Shaping a minibinder against a carboxymuconolactone decarboxylase family protein

A proline set within a helix lies at the centre of this site on the target, a carboxymuconolactone decarboxylase family protein from Actinomycetes. Alanines and an isoleucine extend the nonpolar surface around it, which is bordered by a loop and by charged side chains.

The target sequence is: MTWPDPVNRIPPAVITDEAGQALAKTPTLPDGSQRNIFTTLAWHPLLLKRFNAFTGTFMRFGTLSARDREVVVLRVAATTRCRYELGQHLPIAAAAGVSEPTVTALLRVGDDRSGLSEGDALLVDTTDAVLATGTVDDDLWSRLAQRFDEPQLIELLVLIGTYRMVADLLNVAGVQLEPDMKAEVSQWI

The starting design, a minibinder of 66 residues, is: MKKLTKSELLQIIEVAFSPYARKQFEKRAKKENPDADKEDIADMVFNFSMQLFFKLYYEYKKELNQ

Computed backbone of the complex, before any changes:
Amino acid sequence: MTWPDPVNRIPPAVITDEAGQALAKTPTLPDGSQRNIFTTLAWHPLLLKRFNAFTGTFMRFGTLSARDREVVVLRVAATTRCRYELGQHLPIAAAAGVSEPTVTALLRVGDDRSGLSEGDALLVDTTDAVLATGTVDDDLWSRLAQRFDEPQLIELLVLIGTYRMVADLLNVAGVQLEPDMKAEVSQWI
Amino acid sequence: MKKLTKSELLQIIEVAFSPYARKQFEKRAKKENPDADKEDIADMVFNFSMQLFFKLYYEYKKELNQ
């Protein structure tokens, strides 16, 4: 199913002193320039500041492995059909050890779990259930609680919601992929 | 478009996140931001490593494709 390629609705913000200060702390593109998600958020500089600090927790202080985090993020991107989220995270997922066959399986939205390990299928089942219903049933919760401790369970649930929120912003605002990431995404979707 | 091997990815990670790179990025962050506290410095160092990772990642992909 073809993913939407929305037209930009919220353009990059005019950089005030406040916006510039918040942007200075954000991750940049390879050439040092600013990423479109952050220049879009910069219309609301305090929100940008808090968003950057909050999401940085997953990357710098996470209790989930980088691999498990990226499996979840890629599944959220696939479920929301968010080109931007996929493009930003494909290189990070590769670095975290998410194999190409696993990426292919993650992008196959639906009930088919072929190509996923039992561990990855648990993450996918959880992500899908939370995104679809806002909760997980008792059997799924029991499997999660056997694998993850309380800090990890909290992080997993917050991660899913966070990347859903991010995908909704990106899709509705029509935040455009930067050229290198656009080329990357075109190989997968 | 050809994709990076596991070995190439590991090499990029080791370059971008090496102890040597971290020390150099810390020096840069402190020099450019003399009033920054230690958490701000650590965030900047992480961002510099991520920037270098993405730079190497896309440079390698360009070389694989011409």
């Amino acid at each position: 199913m073809t993913w939407p390629d929305p037209v930009n609705r919220i353009p990059p913000a005019v950089i005030t002193d406040e916006a510039g200060q918040a942007l200075a702390k954000t991750p940049t593109l390879p050439d040092g320039s600013q990423r479109n998600i952050f220049t879009t958020l910069a219309w609301h500089p305090l929100l940008l500041k808090r968003f950057n600090a909050f999401t940085g927790t997953f990357m710098r202080f996470g209790t989930l492995s980088a691999r498990d985090r990226e499996v979840v993020v890629l599944r959220v991107a696939a479920t929301t059909r968010c080109r931007y989220e996929l493009g930003q995270h494909l290189p990070i997922a590769a670095a975290a050890g998410v194999s190409e066959p696993t990426v292919t399986a993650l992008l196959r939205v639906g009930d088919d779990r072929s190509g996923l390990s039992e561990g990855d299928a648990l993450l996918v089942d959880t992500t899908d259930a939370v995104l679809a219903t806002g909760t997980v049933d008792d059997d799924l919760w029991s499997r999660l609680a056997q694998r993850f401790d309380e800090p990890q369970l909290i992080e997993l649930l917050v991660l899913i919601g966070t990347y859903r929120m991010v995908a909704d912003l990106l899709n509705v605002a029509g935040v455009q992929l930067e050229p290198d990431m656009k080329a990357e995404v075109s190989q997968w979707i | 478009m050809k994709k990076l091997t596991k070995s190439e990815l590991l090499q990029i990670i080791e370059v971008a996140f090496s102890p040597y790179a971290r020390k150099q990025f810390e020096k840069r962050a402190k020099k450019e931001n003399p009033d920054a506290d230690k958490e701000d410095i650590a965030d900047m160092v992480f961002n510099f490593s991520m920037q270098l990772f993405f730079k190497l990642y896309y440079e390698y992909k360009k070389e694989l494709n011409q």

The binder lays its third helix across that proline, Pro91, with further contacts from its first helix and its N-terminus. All structures and outcomes here are computed rather than measured, with each shift in binding reflecting how a structure prediction model rates the variant's interface.

The first trial, K61L, replaces a lysine on the binder's third helix that forms a salt bridge with the target's Glu184. The variant is predicted to bind better and becomes the best design so far. Leu61 rests against Glu184, and the binder's Tyr58 gains contact with the target's Pro91 and Glu184. Closer packing may be worth more here than an ion pair.

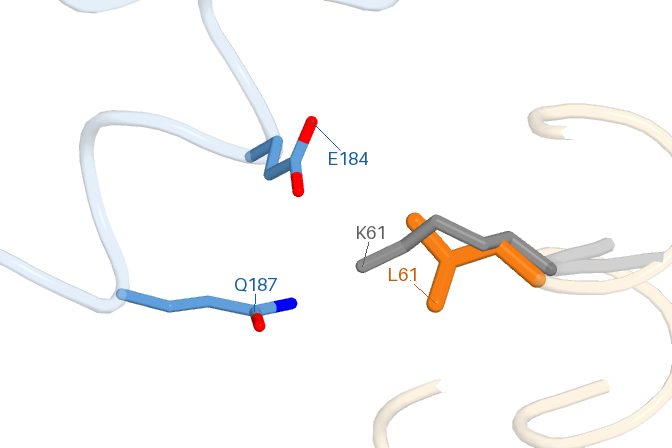
K61L beside the target's Glu184 and Gln187, with the old side chain in gray, the new one in orange and target residues in blue. Only one of the repeated predictions is pictured each time, with dashes for its possible hydrogen bonds; the discussion ignores those that don't recur across predictions.

D43R reverses the charge of a third-helix aspartate paired with the target's Arg60. It comes out far behind in the prediction and is dropped. The binder can no longer be placed with confidence, plausibly because the new arginine is repelled by the target's Arg60 and Lys25.

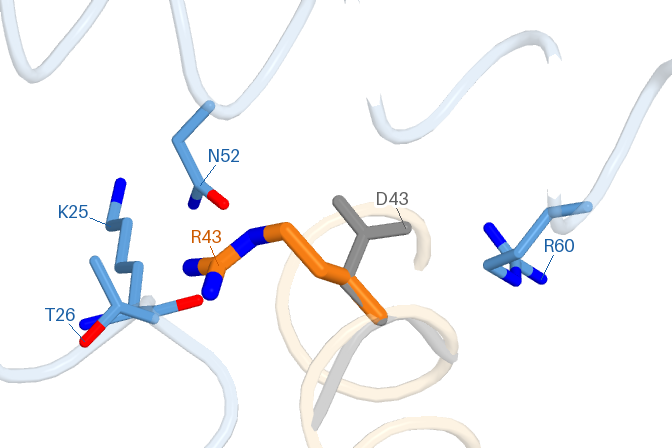
D43R laid onto the earlier design's pose, near the target's Lys25, Asn52 and Arg60.

In F54M/L61A, the binder gives up the leucine beside Glu184 and a phenylalanine seated among the target's Pro30, Arg35, Pro91, Ile92 and Met181. The pair is predicted to be strongly deleterious and is not kept. Met54 reaches only Arg35 and Pro91, and Ala61 makes no lasting contact. A flexible methionine probably fills this hollow less well than a ring, although either change could contribute.

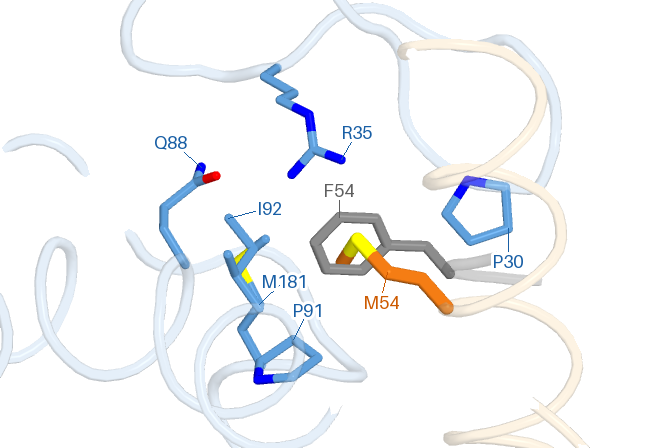
F54M among the target's Pro30, Arg35, Pro91, Ile92 and Met181.

F54G/Y58L alters the same phenylalanine and the tyrosine one turn along, which touches the target's Pro91, Asp180 and Met181 and hydrogen bonds to Glu184. Predicted binding is much worse, and the variant is discarded. No reliable binding arrangement emerges. The loss of aromatic surface is a likely cause, and glycine may also weaken the helix.

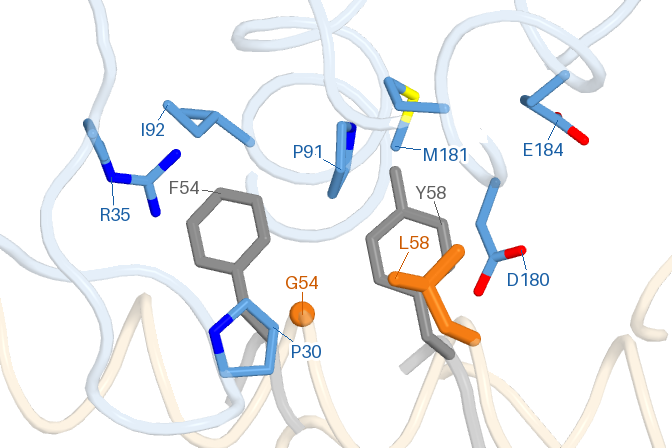
F54G/Y58L with the target's Pro30, Pro91, Met181 and Glu184.

A42W/F46N/K62R spans the third helix, where Ala42 grazes the target's Arg60, Phe46 lies against Met59 and Arg60, and Lys62 pairs with Asp180. The variant falls far behind the best design so far in the prediction. Trp42 meets Arg60 and Arg62 keeps the salt bridge, but Asn46 loses touch with the target, and the binder's Asn47 shifts its hydrogen bonding from the target's Lys25 to Thr28. Tryptophan seemingly cannot make up for the nonpolar cover that Phe46 provides.

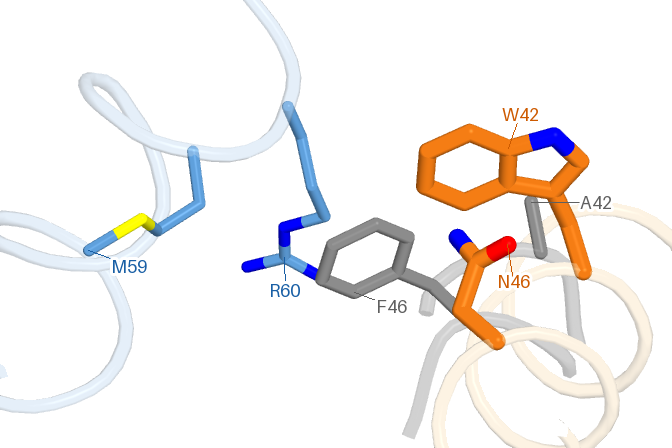
A42W/F46N beside the target's Met59 and Arg60.

F46L/Y57I puts aliphatic side chains in place of the binder's Phe46 and of Tyr57, which lies on the target's Pro91 and hydrogen bonds to Glu184. This is predicted to be very harmful, and both rings stay. The modelled complex is too uncertain to read. Shorter, branched side chains may fail to span these surfaces, but the two effects cannot be separated.

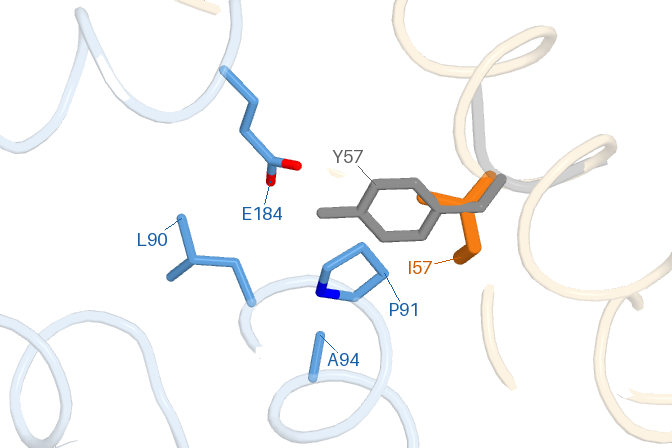
Y57I laid onto the earlier design's pose, near the target's Pro91, Ala94 and Glu184.

K3V shortens a residue in the binder's N-terminal loop that leans on the target's Glu100 and Trp188. The change is predicted to be neutral and is not adopted. Val3 retains Glu100 but loses Trp188, suggesting that neither the positive charge nor the tryptophan contact is essential.

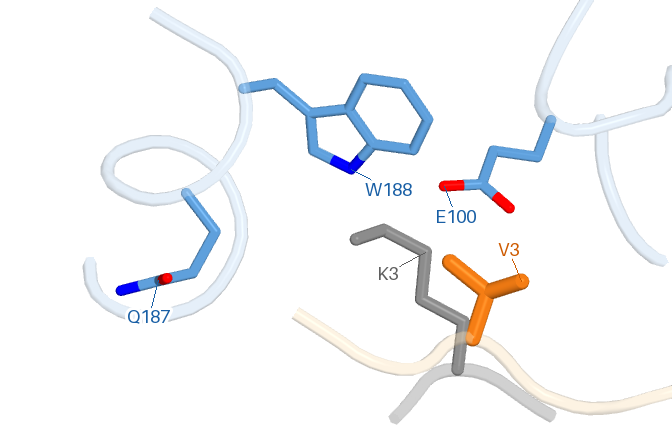
K3V with the target's Glu100, Gln187 and Trp188.

L61D makes an acid of the leucine resting on the target's Glu184. The variant is predicted to bind worse, so leucine remains. Asp61 finds no stable partner, and a new hydrogen bond from the binder's Lys3 to the target's Gln187 does not compensate. Lost packing and repulsion between carboxylates are both plausible reasons.

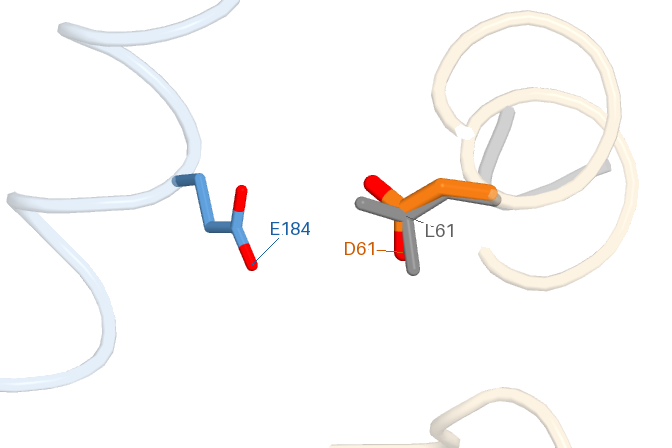
L61D beside the target's Glu184.

L10E/D43E changes a first-helix leucine with no regular target contact and lengthens the aspartate paired with the target's Arg60. The combination comes out ahead in the prediction, and both changes are carried forward. Glu43 only brushes the target's Lys25, Asn52 and Arg60, while the binder's Met50 settles against the target's Ile92. With a salt bridge lost, the contacts do not readily explain the gain.

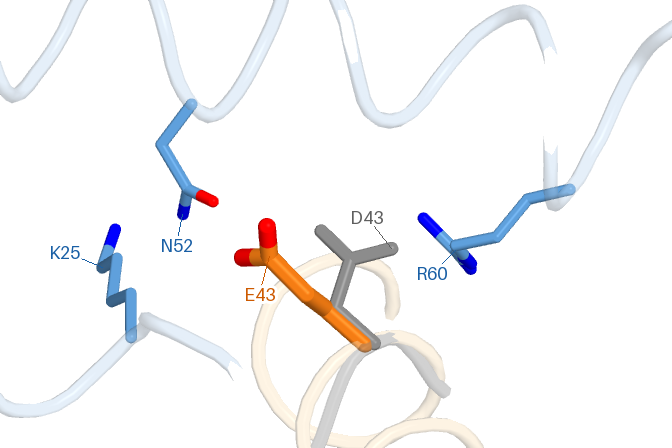
D43E near the target's Lys25, Asn52 and Arg60.

F53R/F54I replaces adjacent binder rings: Phe53, which covers the target's Pro91 and Ala95, and Phe54, in the hollow between Pro30 and Pro91. Binding is predicted to be far worse, and the pair is set aside. The binder has no dependable placement. Arginine probably suits this nonpolar patch poorly, and isoleucine lacks the breadth of a ring.

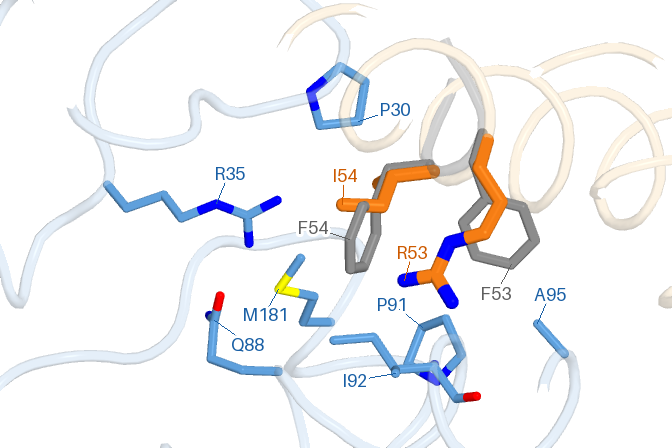
F53R/F54I laid onto the earlier design's pose, with the target's Pro30, Pro91, Ile92 and Ala95.

N33F alters a binder loop residue that has no persistent contact with the target. It is predicted to be harmless, but brings no advantage and is not retained. Phe33 just reaches the target's Ala24, and the binder's Gln51 loses its hydrogen bond to the backbone of the target's Pro30. The position seems too peripheral to matter much.

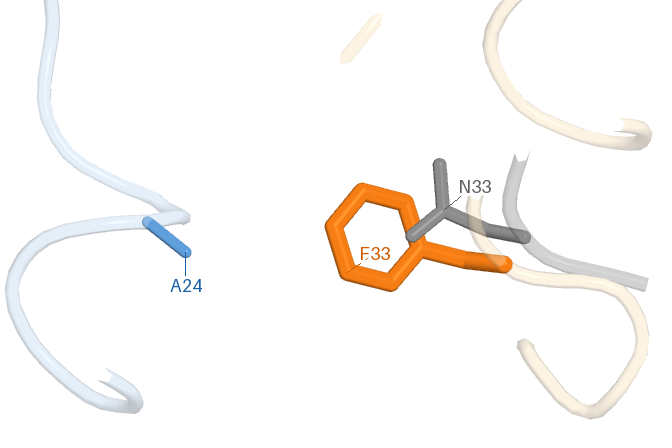
N33F near the target's Ala24.

I13V/N33F/E43D repeats that loop change, trims a first-helix isoleucine touching the target's Ala95, and returns the loosely engaged Glu43 to aspartate. In the prediction it comes out level with the best design so far, which stands. Asp43 regains the salt bridge to Arg60 and Phe33 sits against Ala24, while Val13 scarcely reaches Ala95 and the binder's Leu61 leaves Glu184. Gains and losses may cancel, and either acid appears acceptable at position 43.

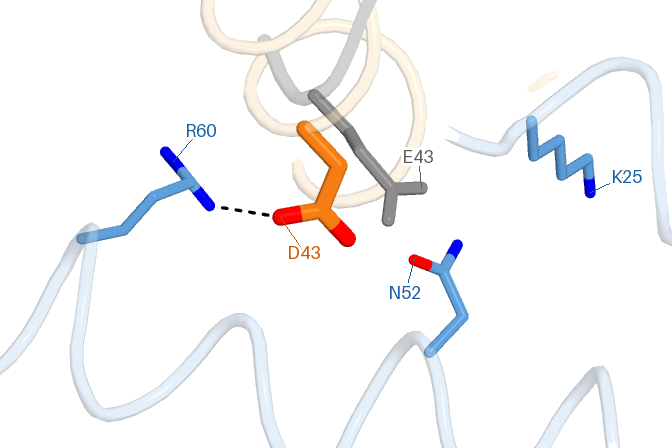
E43D with the target's Lys25, Asn52 and Arg60.

L9V shrinks a first-helix residue in contact with the target's Ala94. Predicted binding is about the same, and Leu9 is kept. Valine still reaches Ala94, which may be all this position requires, although the binder's Met50 slips off the target's Ile92 and Gln51 again loses its bond to Pro30.

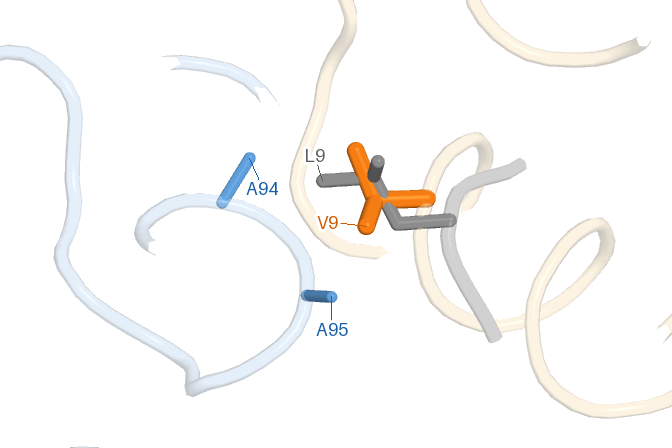
L9V beside the target's Ala94 and Ala95.

M50F/F53I redistributes bulk along the third helix, where Met50 touches the target's Ile92 and Phe53 covers Pro91 and Ala95. The pair is predicted to be highly deleterious and is rejected. Both new residues keep those partners, and Phe50 adds the target's Met59. However, the binder's Asn47 moves from the target's Lys25 to Thr28, and its N-terminus loses the target's Gln187 and Trp188. The altered shape may seat the whole binder less well despite the local contacts.

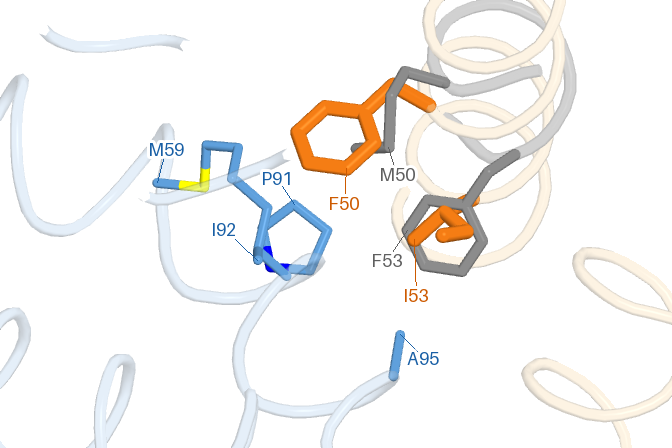
M50F/F53I with the target's Met59, Pro91, Ile92 and Ala95.

K3L/Y57F replaces the lysine beside the target's Glu100 and Trp188 and removes the hydroxyl from the tyrosine bonded to Glu184. The variant is predicted to bind much worse and is abandoned. Its position on the target is uncertain. Since position 3 tolerates valine, suspicion falls on the lost hydrogen bond, though Y57F is not tested alone.

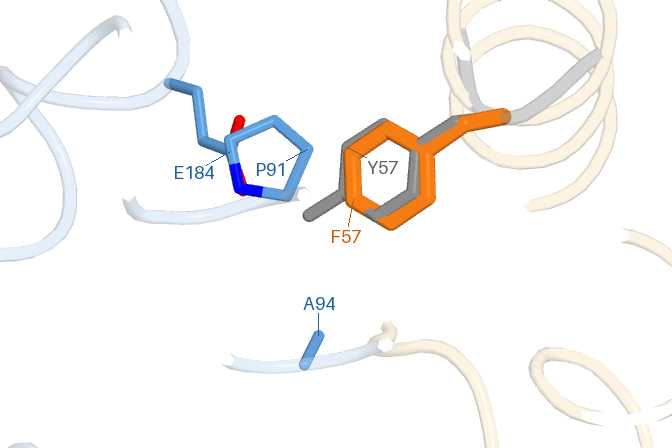
Y57F laid onto the earlier design's pose, near the target's Pro91, Ala94 and Glu184.

K3L/I13V/A21N changes that same lysine, the isoleucine on the target's Ala95, and a second-helix alanine without a steady target partner. Together the changes are predicted to be beneficial, and all are kept. Leu3 contacts both Glu100 and Trp188, Val13 holds Ala95, and Asn21 stays unengaged. Leucine may suit the tryptophan better than lysine does while reaching farther than valine, but no single change can be credited. Its presence here also points to Y57F as the liability in the preceding trial.

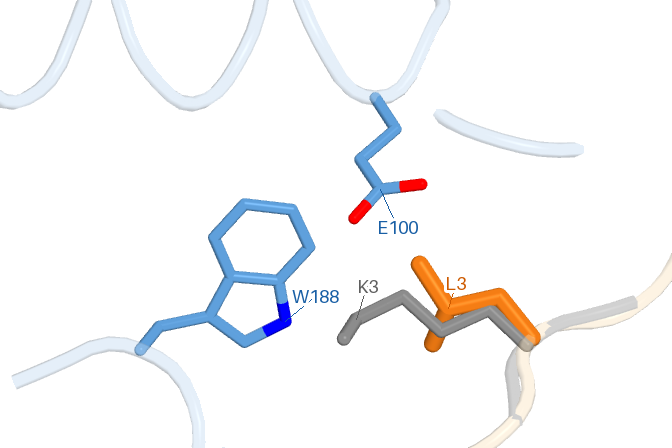
K3L beside the target's Glu100 and Trp188.

This last variant is the best overall. It carries K3L/L10E/I13V/A21N/D43E/K61L, has a confidently modelled interface, and is predicted to bind far better than the starting design.

Its sequence is: MKLLTKSELEQIVEVAFSPYNRKQFEKRAKKENPDADKEDIAEMVFNFSMQLFFKLYYEYLKELNQ

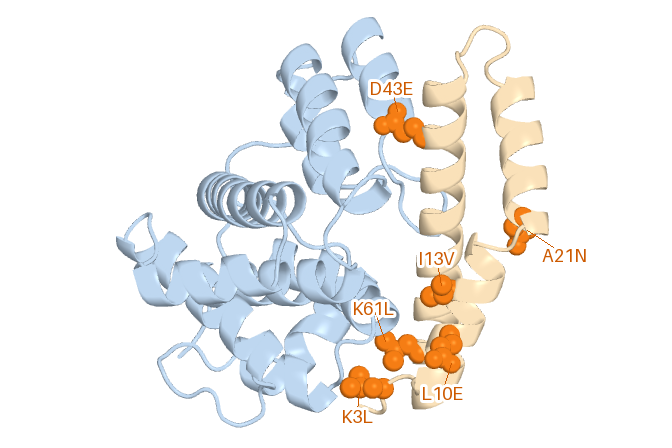
The whole final complex, with the target in pale blue, the binder in pale orange and side chains that differ from the start as orange spheres.

Against this target, the predictions favor a helix with an aromatic face. On the binder, Phe53 covers the target's Pro91 and Ala95, Phe54 fills the hollow between Pro30 and Pro91, and Phe46 lies over Met59 and Arg60. The binder's Tyr57 and Tyr58 combine ring packing on Pro91 with hydrogen bonds to Glu184. The evidence for these rings comes from combined changes, so it supports the group more firmly than any one member. Alongside them, the best design keeps Met50 on the target's Ile92, and Asn47 and Gln51 hydrogen bonded to the target's stretch from Lys25 to Pro30.

Around this core, the predictions favor leucine at binder position 61 and an acid at position 43, facing the target's Lys25 and Arg60. Positions 3, 9 and 13 accept modest aliphatic side chains, and position 33 appears permissive. The changes to avoid are those that set like charges opposite Arg60 or Glu184, those that trade the central rings for smaller or polar side chains, and probably the removal of the Tyr57 hydroxyl.